The binder covered a largely hydrophobic surface of cytochrome c from a Chitinophagaceae bacterium, where a loop bearing valine, isoleucine, proline and methionine runs beside helical segments.

Target sequence: MRFFYSIAISVVMISCNNSSGKQAGNKINPNIDAAGLYSMHCASCHKCDIDFTGPSLKGAADRWKDPELMYEFIRNPISVIQKDSYAAELQKKYKTVMIPSMLSREEIDAVLDYCNNQ

Starting nanobody (VHH): EVQLVESGGGLVQPGGSLRLSCAASGRTDGVLYAGWYRQAPGKGRELVAGISVRGGYTGYADSVKGRFTISRDNAKNTLYLQMNSLRPEDTAVYYCAFYARRTVGGGVEIYLYWGQGTLVTVSS

The two are predicted to dock like this:
Amino acid sequence: MRFFYSIAISVVMISCNNSSGKQAGNKINPNIDAAGLYSMHCASCHKCDIDFTGPSLKGAADRWKDPELMYEFIRNPISVIQKDSYAAELQKKYKTVMIPSMLSREEIDAVLDYCNNQ
Amino acid sequence: EVQLVESGGGLVQPGGSLRLSCAASGRTDGVLYAGWYRQAPGKGRELVAGISVRGGYTGYADSVKGRFTISRDNAKNTLYLQMNSLRPEDTAVYYCAFYARRTVGGGVEIYLYWGQGTLVTVSS
Repeated sequence: MRFFYSIAISVVMISCNNSSGKQAGNKINPNIDAAGLYSMHCASCHKCDIDFTGPSLKGAADRWKDPELMYEFIRNPISVIQKDSYAAELQKKYKTVMIPSMLSREEIDAVLDYCNNQ
Repeated sequence: EVQLVESGGGLVQPGGSLRLSCAASGRTDGVLYAGWYRQAPGKGRELVAGISVRGGYTGYADSVKGRFTISRDNAKNTLYLQMNSLRPEDTAVYYCAFYARRTVGGGVEIYLYWGQGTLVTVSS
């Protein structure tokens, strides 16, 4: 009398790095620790899904008309508040000054992609 | 009320070095981030270097990376900027800034405090 089987339930991990081939749509560097960067630079004031001390980060890139201003804002908020109405409205709404994050464009893209998937 | 006082500016030749200091006094509790800004004539104020209080993470503008070093003396509440290999385009008034968390009414706000500035002139 013999028994087997455990039915092995294989959880297939779909890897997004399988040479997604064509235009991957996002230029995300997989070697960047996006969760770590978010934790170190953003999490004290931002949540990914909900507003907190600052606005939620999910969908943040789509809220900027000019993506270049978004990158500049993250690195130097004071300069952009003085010249962009959307940035000025954010400061009025949240009634606080955003602390600069001197991240590269690649690092910013990685953090926002991370929050988009949370 | 926090007071910030910069020192160390002056006239220096290209290739020279200067060390800026920013002494903080008064209500120095709650500081989360400190940085050096500069403003050249006719230009906006730009962040050139910053340091987080928690973890000591530093960041630099591309134009100064490798030449400038920000550091902080926690015991003295003093912020430093070591400026090496100075170029004429580094000529500006340099300001230190402290970002501090304050509880106001029923909320928390980040306040930005500025020093009066110190002039750096890089000229032959």

All structures and binding effects here came from computation, not experiment. Residues are numbered sequentially along each chain, not by an antibody scheme, and edits always refer to the binder.

## Design 1: L32Y/Y33H

In CDR1, L32 and Y33 both rested on target I99, and Y33 also on target P100. The edited binder was predicted to bind far less avidly than the starting design. It could not be placed reliably on the target. A bulkier residue at 32 or a more polar ring at 33 may have spoiled the hydrophobic fit.

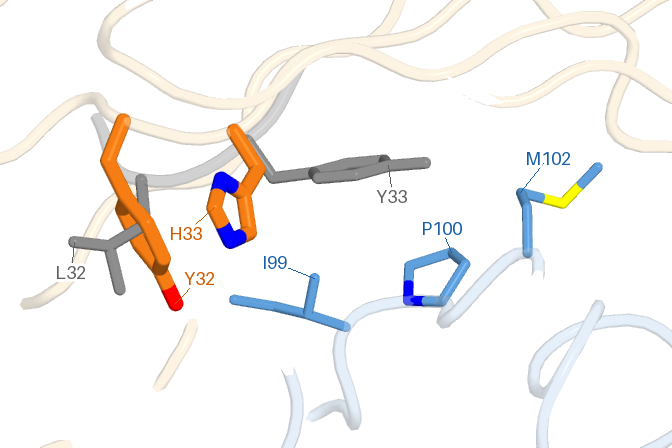
L32Y/Y33H laid onto the earlier pose, with old side chains gray, new ones orange, and target I99, P100 and M102 blue. Here and below, any dashes link polar atoms that lie close in one sampled model; a bond that most other predictions lack is treated as absent in the text.

## Design 2: R54S/G55S/Y57S/E109R

In CDR2, R54 and G55 had no stable contacts and Y57 lay against target M40, while E109 in CDR3 grazed target K95 and T96. Relative to the start, the edits made a roughly equivalent binder in the predictions and were not kept. S57 lost target M40 and framework W114 lost target I78, but R109 leaned on target K95 and binder I110 gained a backbone hydrogen bond with target V97. Gains and losses may have cancelled.

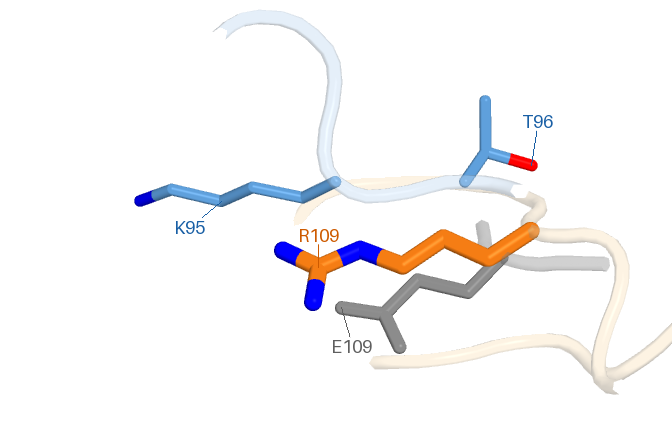
E109R beside target K95 and T96.

## Design 3: Y33M/G59M/Y99M/L112I

Y33 and Y99 together covered target V97, I99 and P100, G59 brushed target M102, and L112 met target I78. With these edits in place, the modelled binder greatly underperformed the start. No dependable pose emerged, perhaps because flexible methionines could not replace the flat tyrosine rings.

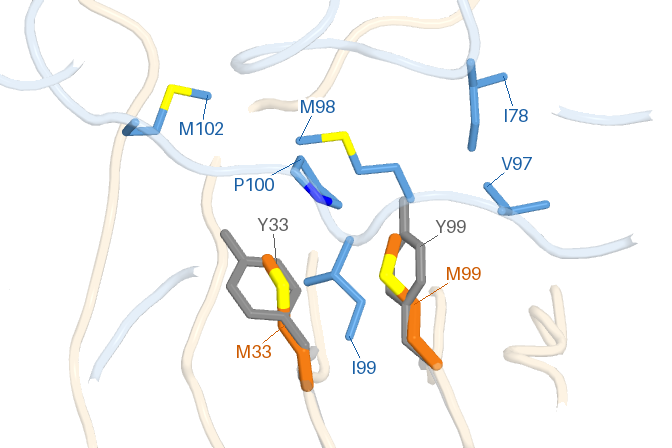
Y33M/Y99M near target I78, V97, I99 and P100.

## Design 4: G59I/Y99H/E109L/I110L

G59 and E109 made only glancing contacts, Y99 covered target V97, I99 and P100, and I110 touched target I99 while its backbone bonded to target T96. The edited binder was expected to bind about as avidly as the start, which remained the best design so far. In a shifted pose, I59 lay along target P100, S101 and M102, H99 hydrogen-bonded to the target V97 backbone, and L110 kept the backbone bond. Reduced packing by binder H99 and L47 may have offset the gains.

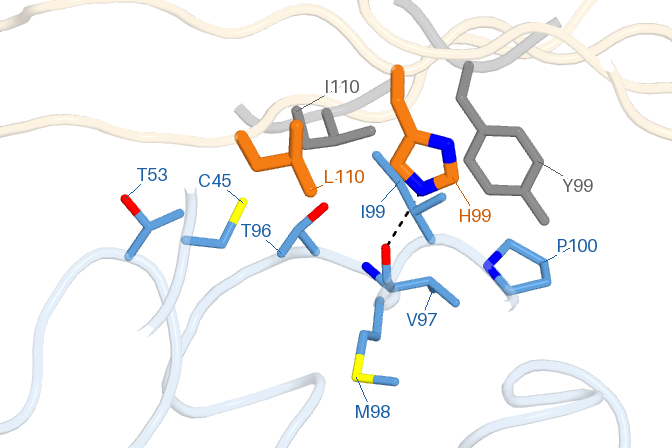
Y99H/I110L near target T96, V97, I99 and P100.

## Design 5: L32H/Y99H

L32 and Y99 both sat against target I99, with Y99 also reaching target V97 and P100. Relative to the start, the pair made a far poorer predicted binder, with no trustworthy pose. H99 had been tolerated in design 4, so the trouble may have been H32, or both polar rings together beside a hydrophobic residue.

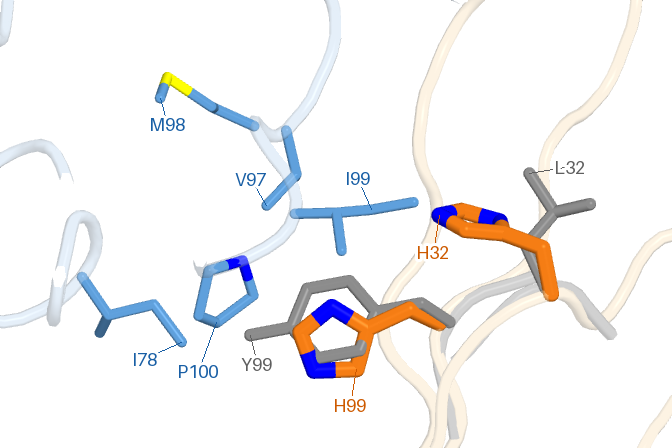
L32H/Y99H laid onto the earlier pose, near target V97, I99 and P100.

## Design 6: G30S/L32N/Y33V/I110P

G30 had no lasting contact, whereas L32, Y33 and I110 surrounded target I99, and the I110 backbone bonded to target T96. With these edits, the binder was predicted to fall far short of the start. Its placement was uncertain. Smaller CDR1 residues could have removed packing, and proline could have distorted the CDR3 backbone.

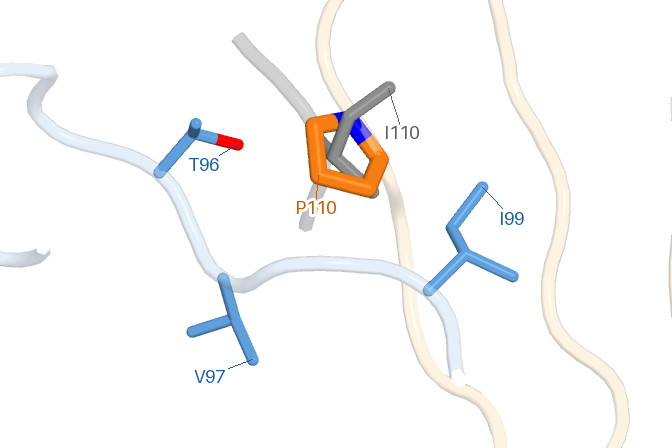
I110P near target T96, V97 and I99.

## Design 7: L32V/G59Q/V108H/E109R

L32 rested on target I99, G59 brushed target M102, V108 had no stable partner, and E109 grazed target K95 and T96. The edited binder was predicted to bind more avidly than the start and became the best design so far.

Q59 hydrogen-bonded to the backbone of target P100 and M102. R109 lay against target K95 and T96 despite the lysine's like charge, while V32 and H108 made only light contact. Binder I110 gained a backbone bond with target V97, which binder L112 now touched too. A glutamine amide suits exposed loop backbone and plausibly helped, though no edit was tested alone.

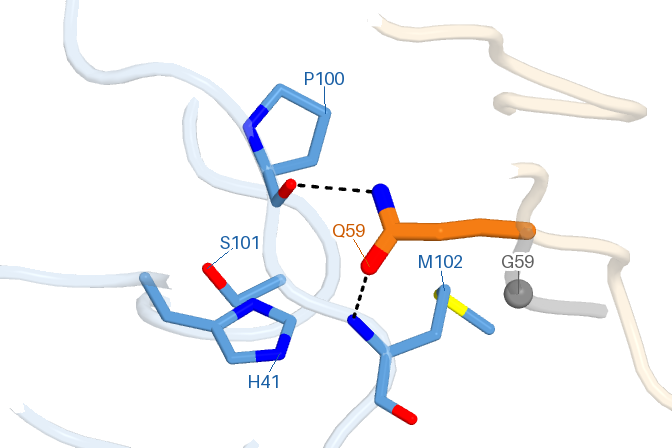
G59Q near target H41, P100, S101 and M102.

## Design 8: V32I/Y57S/R101K/R109Q

V32 skimmed target I99, Y57 covered target M40 and H41, R101 grazed target S44, and R109 lay against target K95 and T96. Relative to design 7, the edits made a poorer binder in the predictions. I32 packed against target I99 and Q109 bonded to the target K95 backbone, but S57 and K101 had no stable contacts. Losing the tyrosine ring may have outweighed the gains.

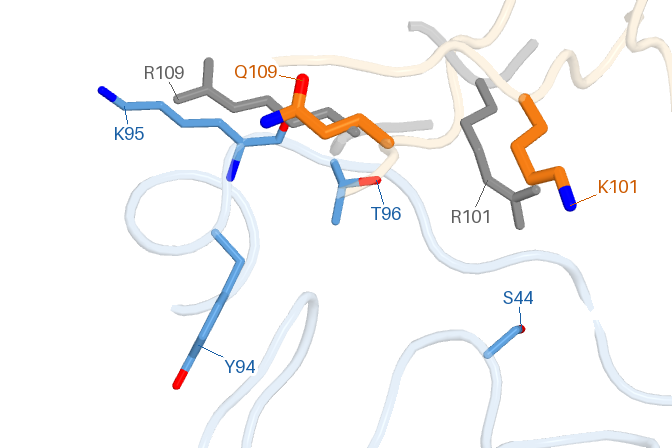
R101K/R109Q near target S44, Y94, K95 and T96.

## Design 9: R109W

R109 lay along target K95 and T96, close to the lysine's positive charge. With R109W in place, the modelled binder greatly underperformed design 7. W109 touched the same residues, while binder Y57 lost target H41 and binder I110 gained packing with target V97. These changes hardly explain so large a drop, although the rigid indole may have fitted this polar edge poorly.

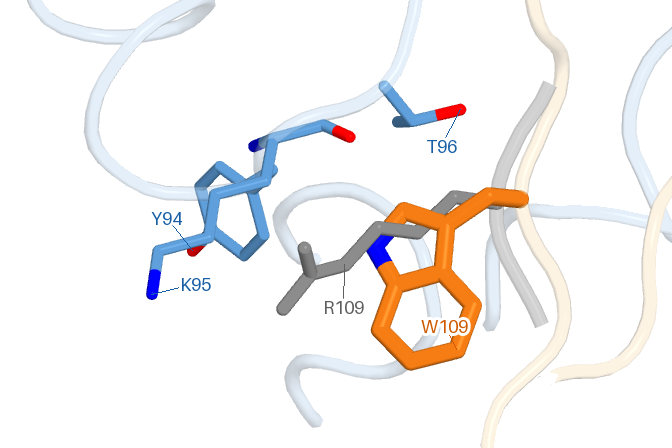
R109W beside target Y94, K95 and T96.

## Design 10: G30S/G55S

Neither G30 in CDR1 nor G55 in CDR2 touched the target consistently. The binder with G30S/G55S was expected to bind more avidly than design 7, and both edits were carried forward. The serines made no stable contacts either, leaving the gain unexplained. Replacing flexible glycines may have steadied the loops.

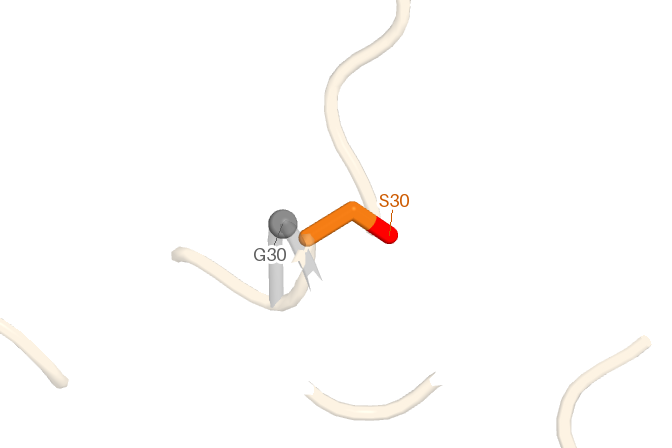
G30S, with no target residue close enough to draw.

## Design 11: Y33R/Y57H/R101F/I110L

Y33 met target I99, Y57 covered target M40 and H41, R101 grazed target S44, and the I110 backbone bonded to target T96 and V97. Relative to design 10, these edits made a far poorer predicted binder. No reliable pose was found. Placing charged arginine against target I99 was one possible cause.

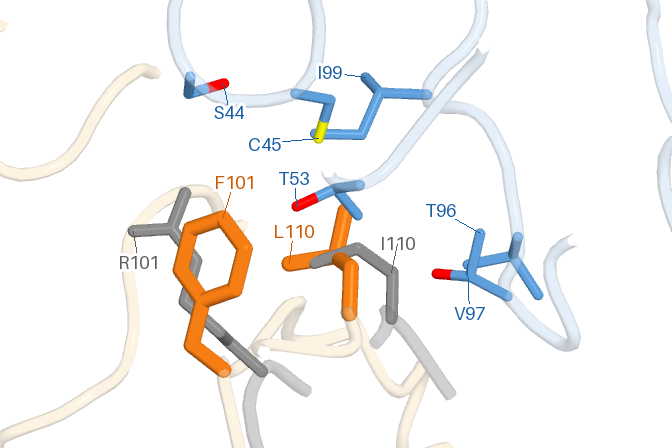
R101F/I110L near target S44, T53, T96 and V97.

## Design 12: Q59M/I110L

Q59 hydrogen-bonded to the backbone of target P100 and M102, and I110 bonded to target T96 and V97. With Q59M/I110L in place, the binder was computed to perform far below design 10. M59 still packed there but lost the hydrogen bonds, and L110 lost the backbone bond to target V97. Hydrophobic contact apparently could not replace these bonds, though either edit could have been responsible.

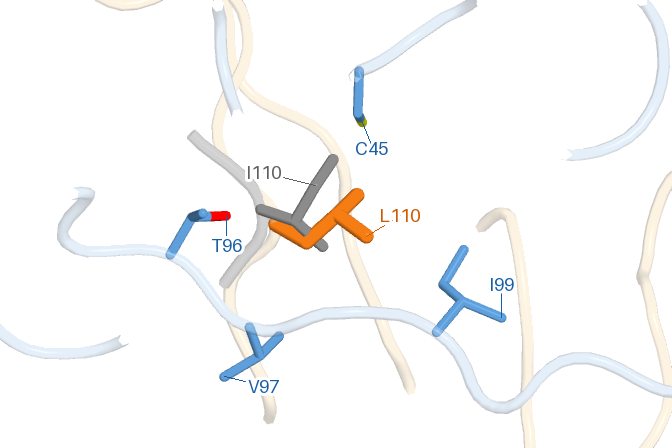
I110L near target C45, T96, V97 and I99.

## Design 13: Y99W/R101K/H108M/L112R

Y99 covered target V97, I99 and P100, R101 brushed target S44, the H108 backbone bonded to target T53, and L112 touched target I78 and V97. The edited binder was predicted to bind far less avidly than design 10. It had no convincing placement. Tryptophan may have crowded the interface, or arginine may have brought charge into a hydrophobic patch.

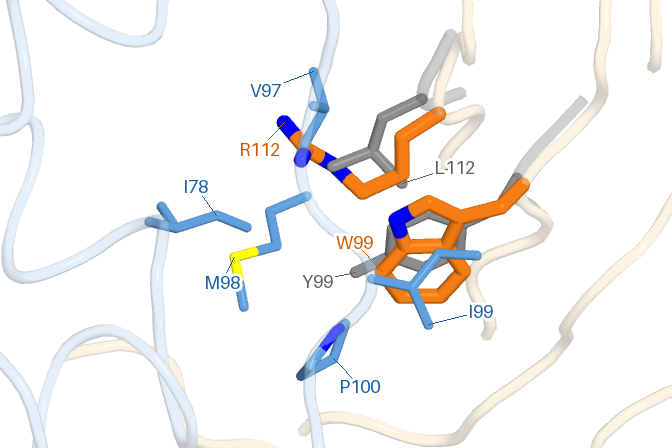
Y99W/L112R near target I78, V97, I99 and P100.

## Design 14: Y99F/R109N/I110K/Y111V

Y99, R109 and I110 lined the target loop from K95 to P100, and Y111 skimmed target V97. Relative to design 10, the edits made a much poorer binder in the predictions. F99 retained the ring's contacts and N109 bonded to the target Y94 backbone, but K110 lost both packing and backbone pairing with target V97, and V111 had no stable contact. New polar contacts, including a salt bridge from binder D62 to target R75, seemingly could not compensate.

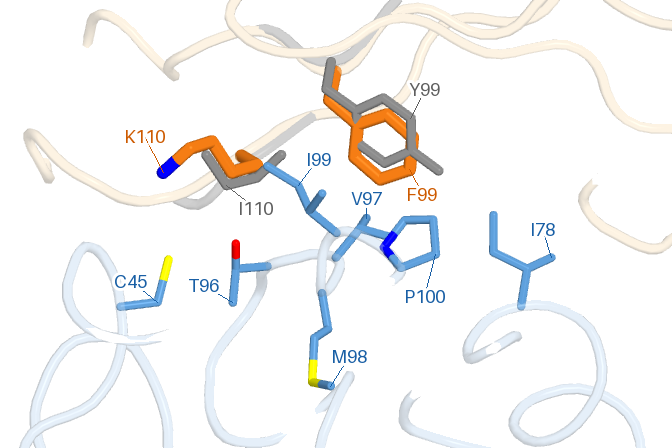
Y99F/I110K near target T96, V97, I99 and P100.

## Design 15: T103E

T103 in CDR3 had no lasting contact with the target. With T103E in place, the binder was predicted to outperform design 10, and the edit was kept. E103 had no stable contact either, but binder H108 gained a hydrogen bond to the target S44 backbone. The effect may have been indirect, through the shape of CDR3.

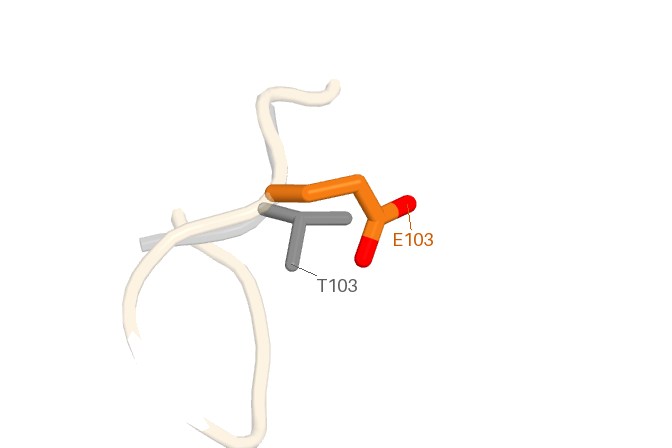
T103E, with no target residue close enough to draw.

## The resulting binder

Design 15 was the best overall and was predicted to bind far better than the start. It carried G30S/L32V/G55S/G59Q/T103E/V108H/E109R.

Final sequence: EVQLVESGGGLVQPGGSLRLSCAASGRTDSVVYAGWYRQAPGKGRELVAGISVRSGYTQYADSVKGRFTISRDNAKNTLYLQMNSLRPEDTAVYYCAFYARREVGGGHRIYLYWGQGTLVTVSS

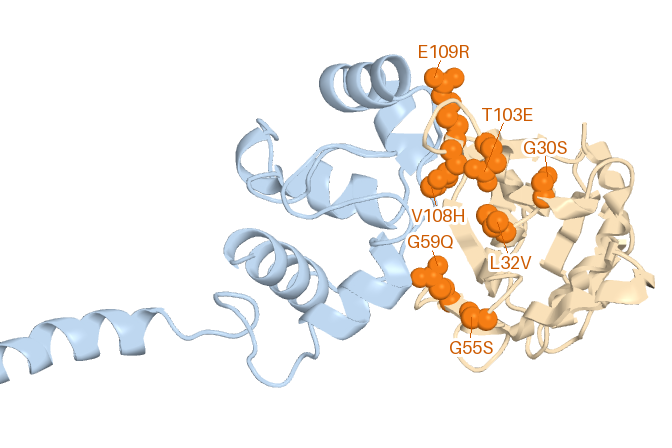
The final complex, with the target pale blue, the binder pale orange, and side chains changed from the start as orange spheres.

The predictions favored aromatic and aliphatic cover for the target's hydrophobic residues: binder Y33 and Y99 on target I99 and P100, L47 on target P100 and M102, Y57 on target M40, and Y37, L112 and W114 on target I78. Around this core, they favored hydrogen bonds to the target backbone, from glutamine at 59, histidine at 108 and the main chain of isoleucine at 110. Arginine suited 109, and away from the interface, the serine pair at 30 and 55 and glutamate at 103 improved predicted binding.

The clearest thing to avoid was tryptophan at binder position 109. The predictions also disfavored replacing Y33, putting tyrosine, histidine or asparagine at 32, methionine at 59, proline or lysine at 110, or arginine at 112, although each of these was tried only alongside other edits.